Side-chain edits in a minibinder against a DUF2147 domain-containing protein

The target was a DUF2147 domain-containing protein from Hyphomicrobiales, modelled with this sequence: MHRLAIFAVIAAFIMQATPSWAAGRDPWVGEYGINCPKAQCRIEITHTRGKNYHLRFVAADRMNAAKVLCKADIPMVRGRLEFTPSEQYDDGLSGSYKSDPLVWAIRTVVDGSIQFFVNNTKCGRFNMMGEYAPIGD

The starting design was a helical minibinder of 90 residues: MSERERRERLKRETKRILEKDKAWFEEIAKDPDGKKAYEALQKTGETGDAEDLMNYASLALNFYKKHGSKAAYMLFALFGLLAFKAAFGA

Structure prediction before any mutation:
Amino acid sequence: MHRLAIFAVIAAFIMQATPSWAAGRDPWVGEYGINCPKAQCRIEITHTRGKNYHLRFVAADRMNAAKVLCKADIPMVRGRLEFTPSEQYDDGLSGSYKSDPLVWAIRTVVDGSIQFFVNNTKCGRFNMMGEYAPIGD
Amino acid sequence: MSERERRERLKRETKRILEKDKAWFEEIAKDPDGKKAYEALQKTGETGDAEDLMNYASLALNFYKKHGSKAAYMLFALFGLLAFKAAFGA
């Protein structure tokens, strides 16, 4: 039983790791979820134009995803992220939001998770910083 | 993943970056506010404690607010990168 479940998970990973060139989809665009206290939280990334993207954070009721408790809309620009002369990422999102002069996102290669950095600004009571897993059953 | 693993990752990644970009950090440290951030990052590399990383973030943000330079911006962005490398690996 466990061995079959492990194979199915590994096979699903391999099949989902099929090169995106076959599907032609934007790797950033989609929905990504994270567990948050007494709620369910997600980010929705959409492409606007050129290098311009839009990140929408949504905190919804734990029992009713349609009941929005807070949302934040953050314009983002796709490009190179520079952290030090030796630590640079060719493909990320960056922007600013309210009291944060810098927010950024990195997409992980392994599973397509989004690491979203936002230091001070909350959406209501919700801290938006975290690693969001792709939503796509 | 254990708190011990997160602490060791933070130590390792912070030390690696401090060594790799030493000349860049030393140039930043010529400014008193940049020096405070550099020293806090060095302590983070020694302890791996989240509290020390948060102190670095506060000092890096202060340096960015005062100077607005590309280097100051990068120092603040680096805080987030280290937080994620510690939590989730490289």

The site on the target combined strand residues, among them Glu82, Phe83, Thr84, Glu87, Trp104, Gln115, Phe117 and Glu131, with loop residues such as Pro85, Ser86, Pro101, Leu102 and Asn119. The binder laid helix 4 across this surface, while helix 1 met the target from Thr84 to Glu87 and helix 3 touched its Pro101. All structures and outcomes described here were computed, and none was tested by experiment. Each mutant was made from, and compared with, the best design so far, called the reference.

1. Binder methionine 74, which lay in helix 4 against target Glu82, Phe83 and Thr84, was changed to valine. The edit was predicted to be harmful. Valine kept only Phe83, suggesting that a short, branched side chain could not span this stretch of strand.

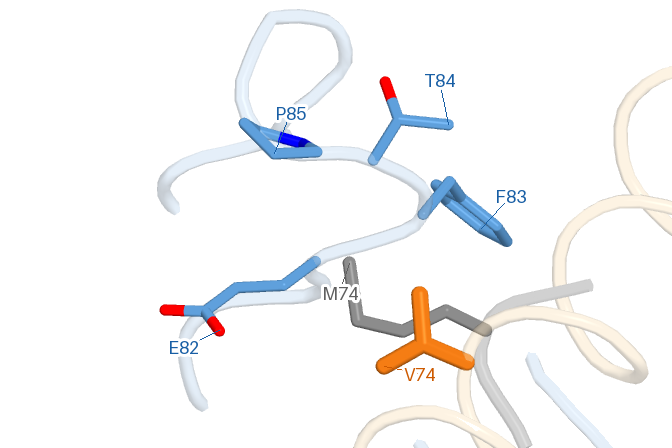
Methionine 74 (gray) to valine (orange), with target Glu82, Phe83, Thr84 and Pro85 in blue. Dashes in these pictures mark polar contacts in a single prediction; the text follows the consensus of the predictions, so the two can differ.

2. Binder phenylalanine 84 was changed to glutamate. From helix 4, its ring had contacted target Trp104, Gln115, Phe116, Phe117, Met129 and Gly130. The calculation disfavored this mutant. Glutamate touched only Gln115, and its charge probably suited the largely nonpolar patch poorly.

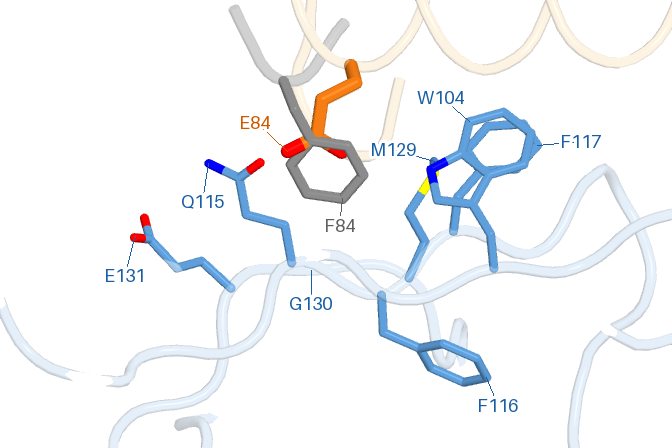
Phenylalanine 84 to glutamate, near target Trp104, Gln115, Phe117 and Met129.

3. In helix 1, binder arginine 16, which formed a salt bridge with target Glu87, was changed to glutamate. The edit was predicted to be neutral, and the reference stood. Glutamate made no lasting target contact, so the bridge apparently contributed little.

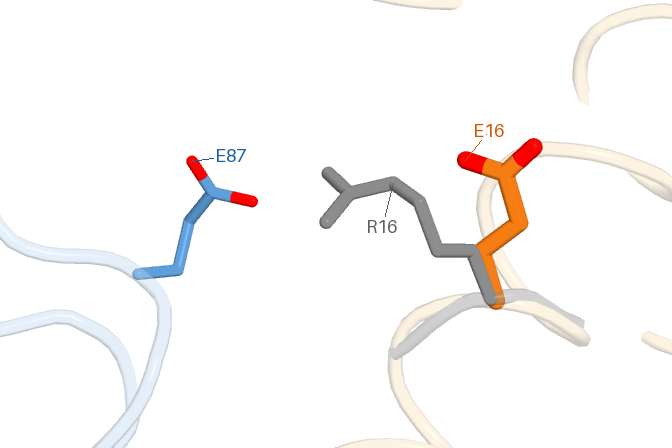
Arginine 16 to glutamate, with target Glu87.

4. Binder glycine 80, in helix 4, only grazed target Trp104 and Phe117 and was changed to methionine. This mutant came out behind in the prediction. Methionine reached Phe117, but binder Tyr64, Phe76 and Phe79 lost contact with target Pro101, Asn119 and Phe117, respectively. The added bulk may have disturbed the seating of the helix.

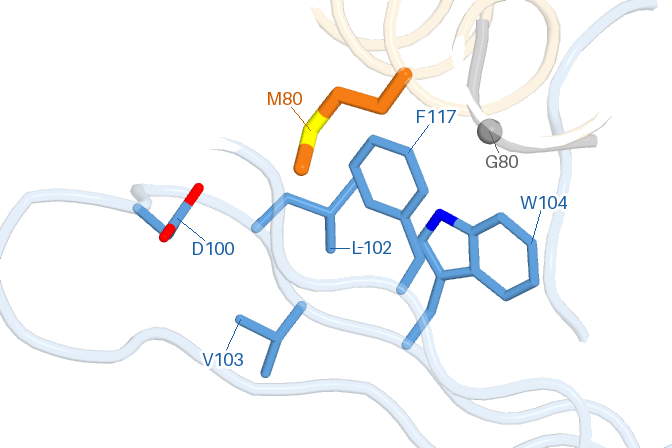
Glycine 80 to methionine, near target Leu102, Trp104 and Phe117.

5. Binder phenylalanine 79, a helix 4 residue resting against target Phe117 and Asn119, was changed to leucine. The edit was predicted to be beneficial, and the mutant became the reference. Leucine kept both partners, while binder Ala77 gained a backbone hydrogen bond to target Trp104 and binder Leu81 left target Glu87. A smaller nonpolar side chain may have let the helix settle more favorably.

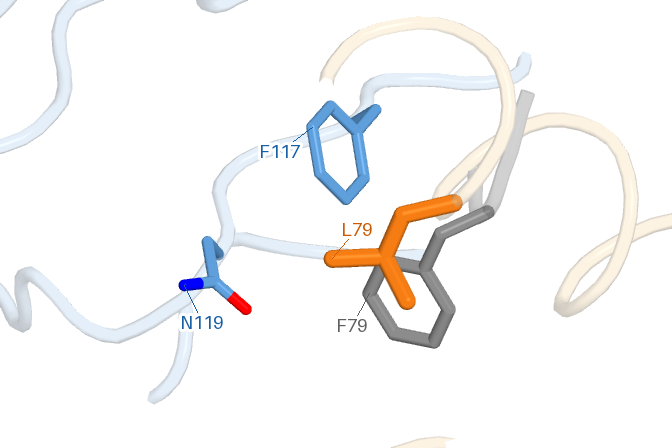
Phenylalanine 79 to leucine, with target Phe117 and Asn119.

6. In helix 2, binder alanine 37, which had no persistent target contact, was changed to leucine. The prediction placed this mutant behind the reference. Leucine also stayed clear of the target, and although binder Leu81 regained target Glu87, the contacts did not explain the result.

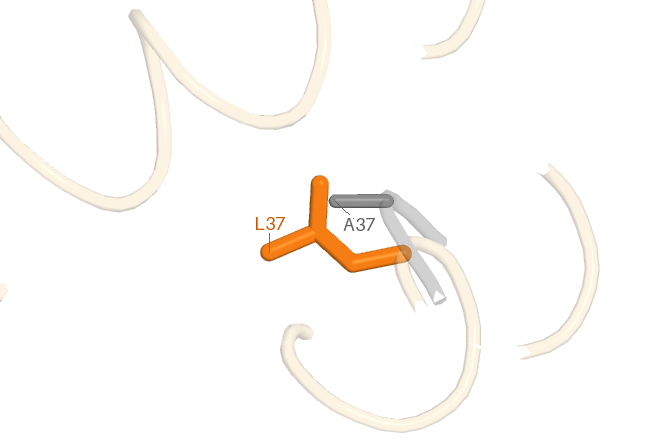
Alanine 37 to leucine, with no target residue close enough to draw.

7. Binder glycine 45, also in helix 2 and without a stable target partner, was changed to alanine. The calculation favored the edit, which joined Leu79 in the reference. Alanine did not engage the target, though binder Lys20 gained a salt bridge with target Glu87. Alanine suits helices better than glycine does, so the benefit may have come from a steadier fold.

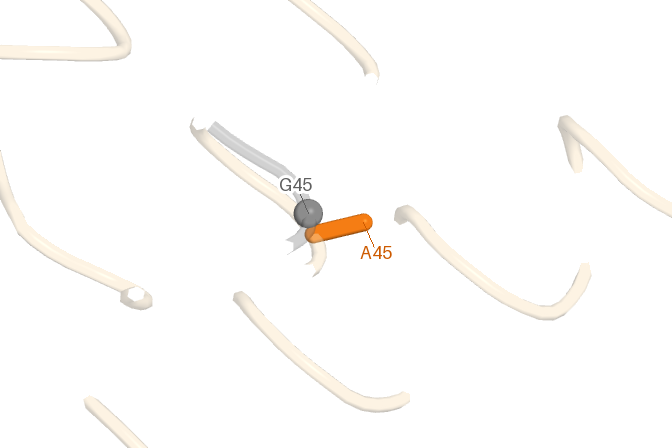
Glycine 45 to alanine, with no target residue in range.

8. Binder glycine 80, lightly brushing target Trp104 and Phe117, was changed to isoleucine. This was predicted to be strongly deleterious. Isoleucine met target Leu102, Phe117 and Asn119, but binder Asp21 no longer rested on target Thr84 and Pro85, and binder Leu61 left target Pro101. As with methionine, local gains came with losses elsewhere, suggesting that bulk here wedged the partners apart.

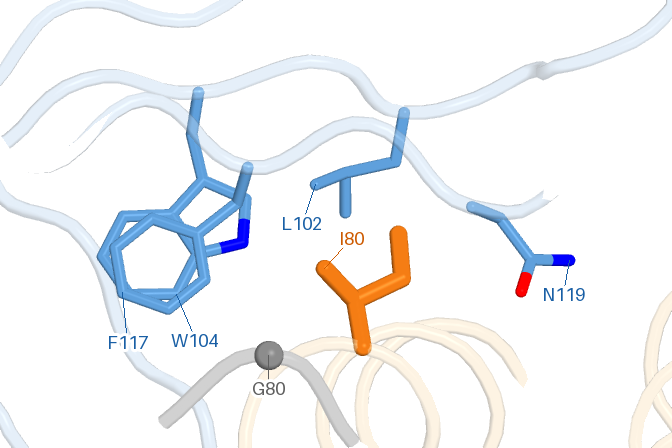
Glycine 80 to isoleucine, with target Leu102, Trp104, Phe117 and Asn119.

9. Binder phenylalanine 84, which covered the target patch around Trp104, Phe117 and Met129, was changed to valine. The mutant came out far behind in the prediction. Valine reached only target Trp104 and Gln115, and binder Ala77 lost its backbone hydrogen bond. Nonpolar character alone seemed insufficient without the breadth of the ring.

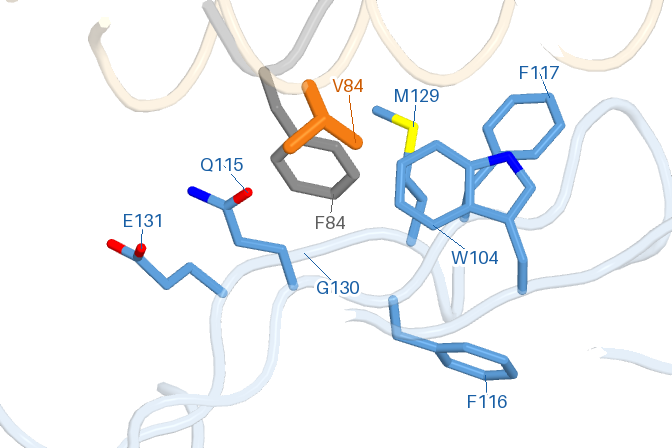
Phenylalanine 84 to valine, near target Trp104, Gln115, Phe117 and Met129.

10. Binder alanine 77 in helix 4 was changed to tryptophan. Alanine had touched target Phe83 and made the backbone hydrogen bond to Trp104. The edit was disfavored by the calculation. Tryptophan spread over target Phe83, Ser94, Leu102 and Trp104, but the hydrogen bond disappeared, as did contacts made by binder Lys20, Asp21 and Leu61. The large ring probably displaced the binder.

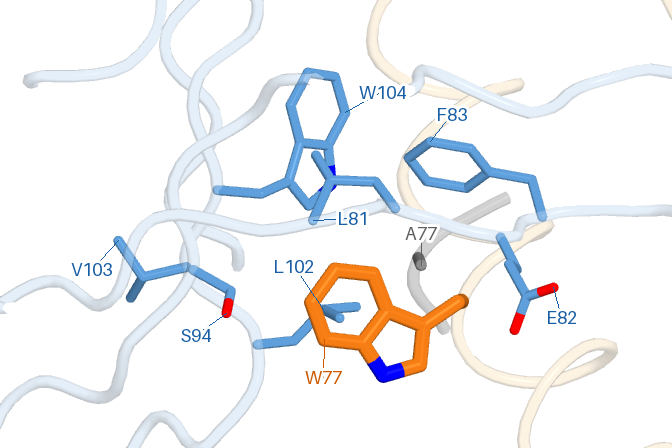
Alanine 77 to tryptophan, near target Phe83, Ser94, Leu102 and Trp104.

11. Near the end of helix 4, binder phenylalanine 88, which leaned on target Glu131, was changed to arginine. The edit was predicted to be harmless but brought no advance and was not kept. Arginine formed salt bridges with target Asp111 and Glu131, while binder Lys20 lost its bridge to target Glu87. That loss, or the cost of drawing charges out of water, may have offset the gain.

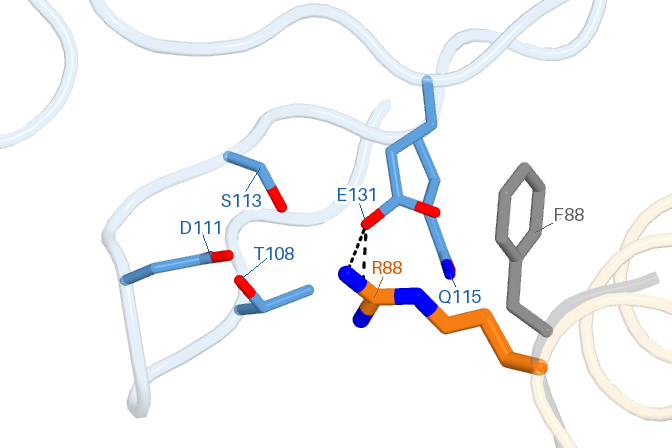
Phenylalanine 88 to arginine, near target Asp111, Gln115 and Glu131.

12. In helix 3, binder leucine 61, in contact with target Pro101, was changed to phenylalanine. The mutant came out about level in the prediction, leaving the reference unchanged. Phenylalanine touched the same proline, which apparently accepted either nonpolar partner.

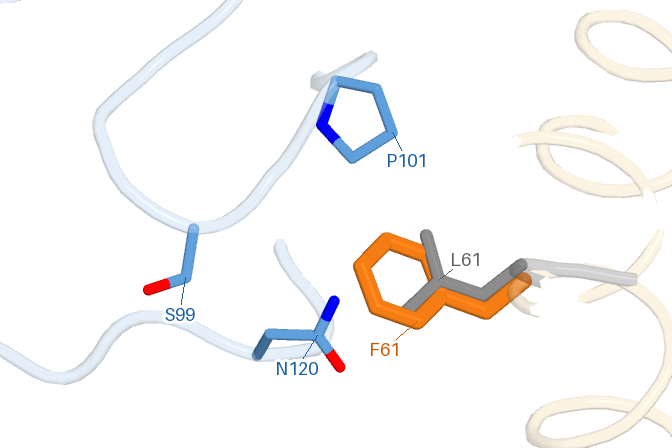
Leucine 61 to phenylalanine, with target Ser99, Pro101 and Asn120.

13. Binder phenylalanine 84, seated among target Trp104, Gln115, Phe117 and their neighbours, was changed to arginine. The calculation strongly disfavored this mutant. Arginine touched Trp104 and Gln115 and hydrogen-bonded to the latter, but gave up the rest of the patch. A polar bond seemed a poor exchange for broad aromatic contact.

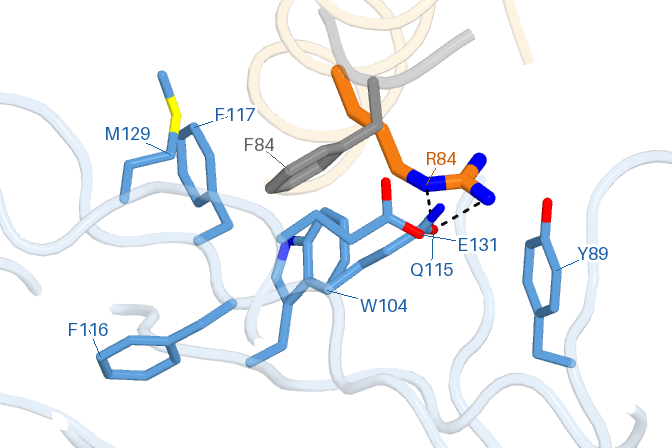
Phenylalanine 84 to arginine, near target Tyr89, Trp104, Gln115 and Phe117.

14. The edit of binder phenylalanine 84 to glutamate was repeated, now alongside Leu79 and Ala45, where the ring still covered the same target patch. It was predicted to be very harmful. Glutamate again kept only target Gln115, and the binder also lost the Lys20 salt bridge, the Ala77 hydrogen bond and the contact of Phe76 with target Phe117. The improved reference may have had more to lose.

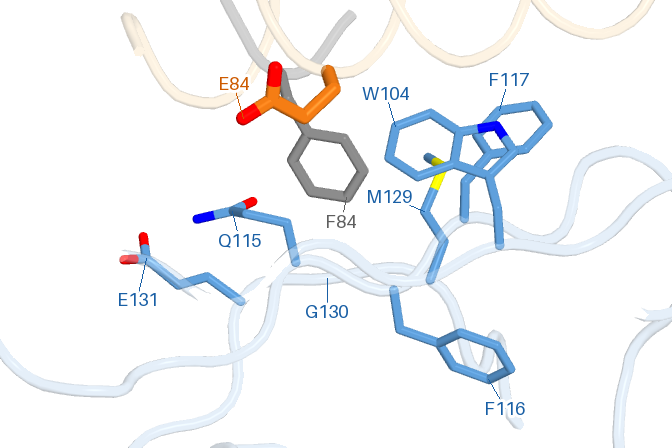
Phenylalanine 84 to glutamate, near target Trp104, Gln115, Phe116 and Phe117.

15. In helix 1, binder tryptophan 24, lying over target Thr84 and Pro85, was changed to tyrosine. The prediction put this mutant far behind. Tyrosine retained both partners, while other contacts shifted: binder Lys85 gained a salt bridge to target Glu87, for example, and binder Lys20, Leu61 and Met74 lost interactions. The larger ring may have helped orient the binder, but the contacts did not clearly account for so large an effect.

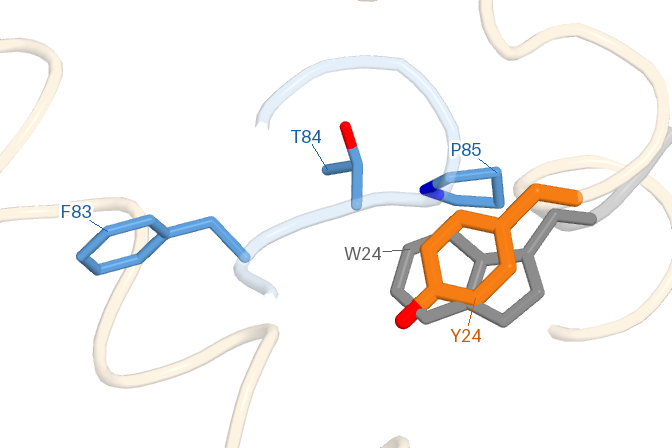
Tryptophan 24 to tyrosine, with target Phe83, Thr84 and Pro85.

16. Binder tyrosine 73, which met target Leu102 from helix 4, was changed to arginine. This edit was predicted to be helpful and was carried forward with Leu79 and Ala45. Arginine still lay against Leu102, plausibly through its aliphatic stem, and binder Phe76 lost contact with target Pro101. No new interaction explained the gain.

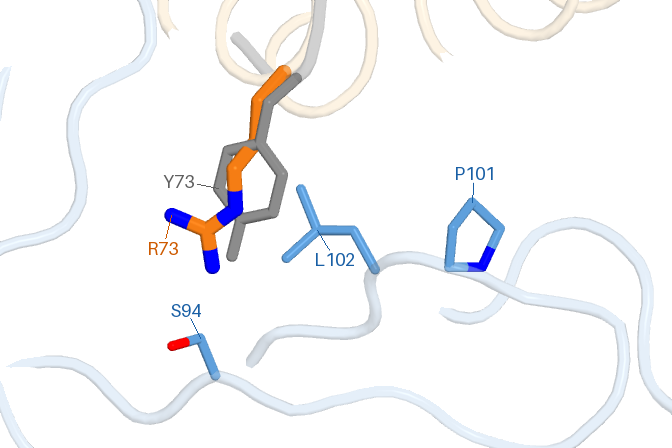
Tyrosine 73 to arginine, with target Ser94, Pro101 and Leu102.

17. Binder phenylalanine 84, still spanning the target patch around Trp104 and Phe117, was changed to threonine. The effect was predicted to be strongly deleterious. Threonine touched only target Gln115, and binder Phe76 left target Phe117. Like the other replacements here, it probably lacked the broad nonpolar face needed to cover the patch.

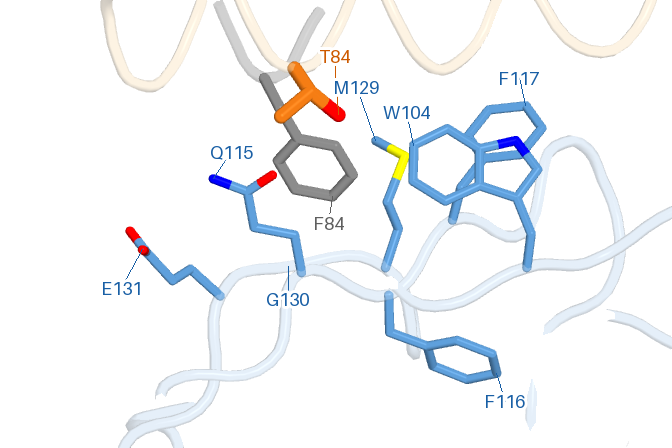
Phenylalanine 84 to threonine, near target Trp104, Gln115, Phe117 and Met129.

18. In helix 1, binder arginine 12, which made no sustained target contact, was changed to glutamate. The charge reversal was predicted to be neutral and was not adopted. Glutamate likewise found no target partner, consistent with a tolerant position outside the interface.

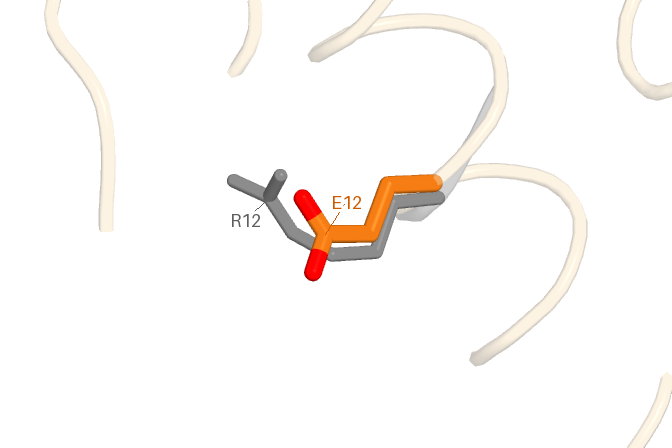
Arginine 12 to glutamate, with no target residue near enough to show.

The best design overall was mutant 16, which combined phenylalanine 79 to leucine, glycine 45 to alanine and tyrosine 73 to arginine. It came out far ahead of the starting design in the prediction, and its interface was modelled with confidence.

Its sequence was: MSERERRERLKRETKRILEKDKAWFEEIAKDPDGKKAYEALQKTAETGDAEDLMNYASLALNFYKKHGSKAARMLFALLGLLAFKAAFGA

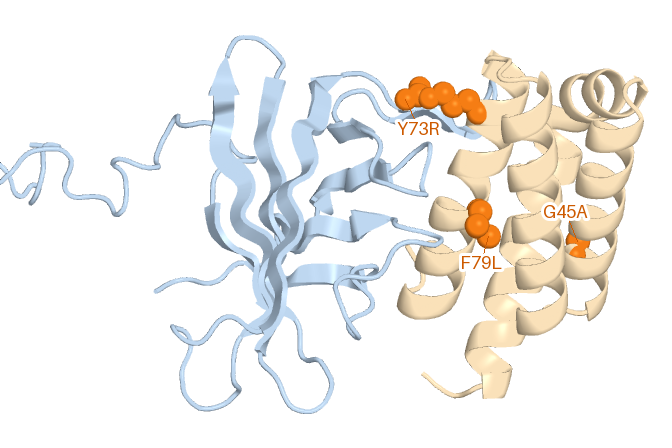
The whole final complex, with the target in pale blue, the binder in pale orange and the side chains that differ from the start as orange spheres.

Taken together, the predictions favored a binder that laid helix 4 closely across the target's strands and carried aromatic side chains at positions 84 and 24. Binder Phe84 covered the patch around target Trp104, Phe117 and Met129, and every smaller or charged replacement tried was disfavored. Binder Trp24 lay over target Thr84 and Pro85, where even tyrosine fell far short. Binder Asp21 supplied hydrogen bonds to target Thr84 and Ser86, although no edit tested their value.

Along helix 4 of the binder, the calculation preferred a long methionine to valine at position 74, leucine to phenylalanine at 79 and arginine to tyrosine at 73. In helix 2, it preferred alanine at both 37 and 45. Either nonpolar residue tried served at 61, and neither removing a salt bridge at 16 nor adding bridges at 88 made much difference. The predictions argued against giving up Phe84 or Trp24, and against placing bulky side chains at binder Ala77 and Gly80, where new local contacts came at the expense of the wider interface.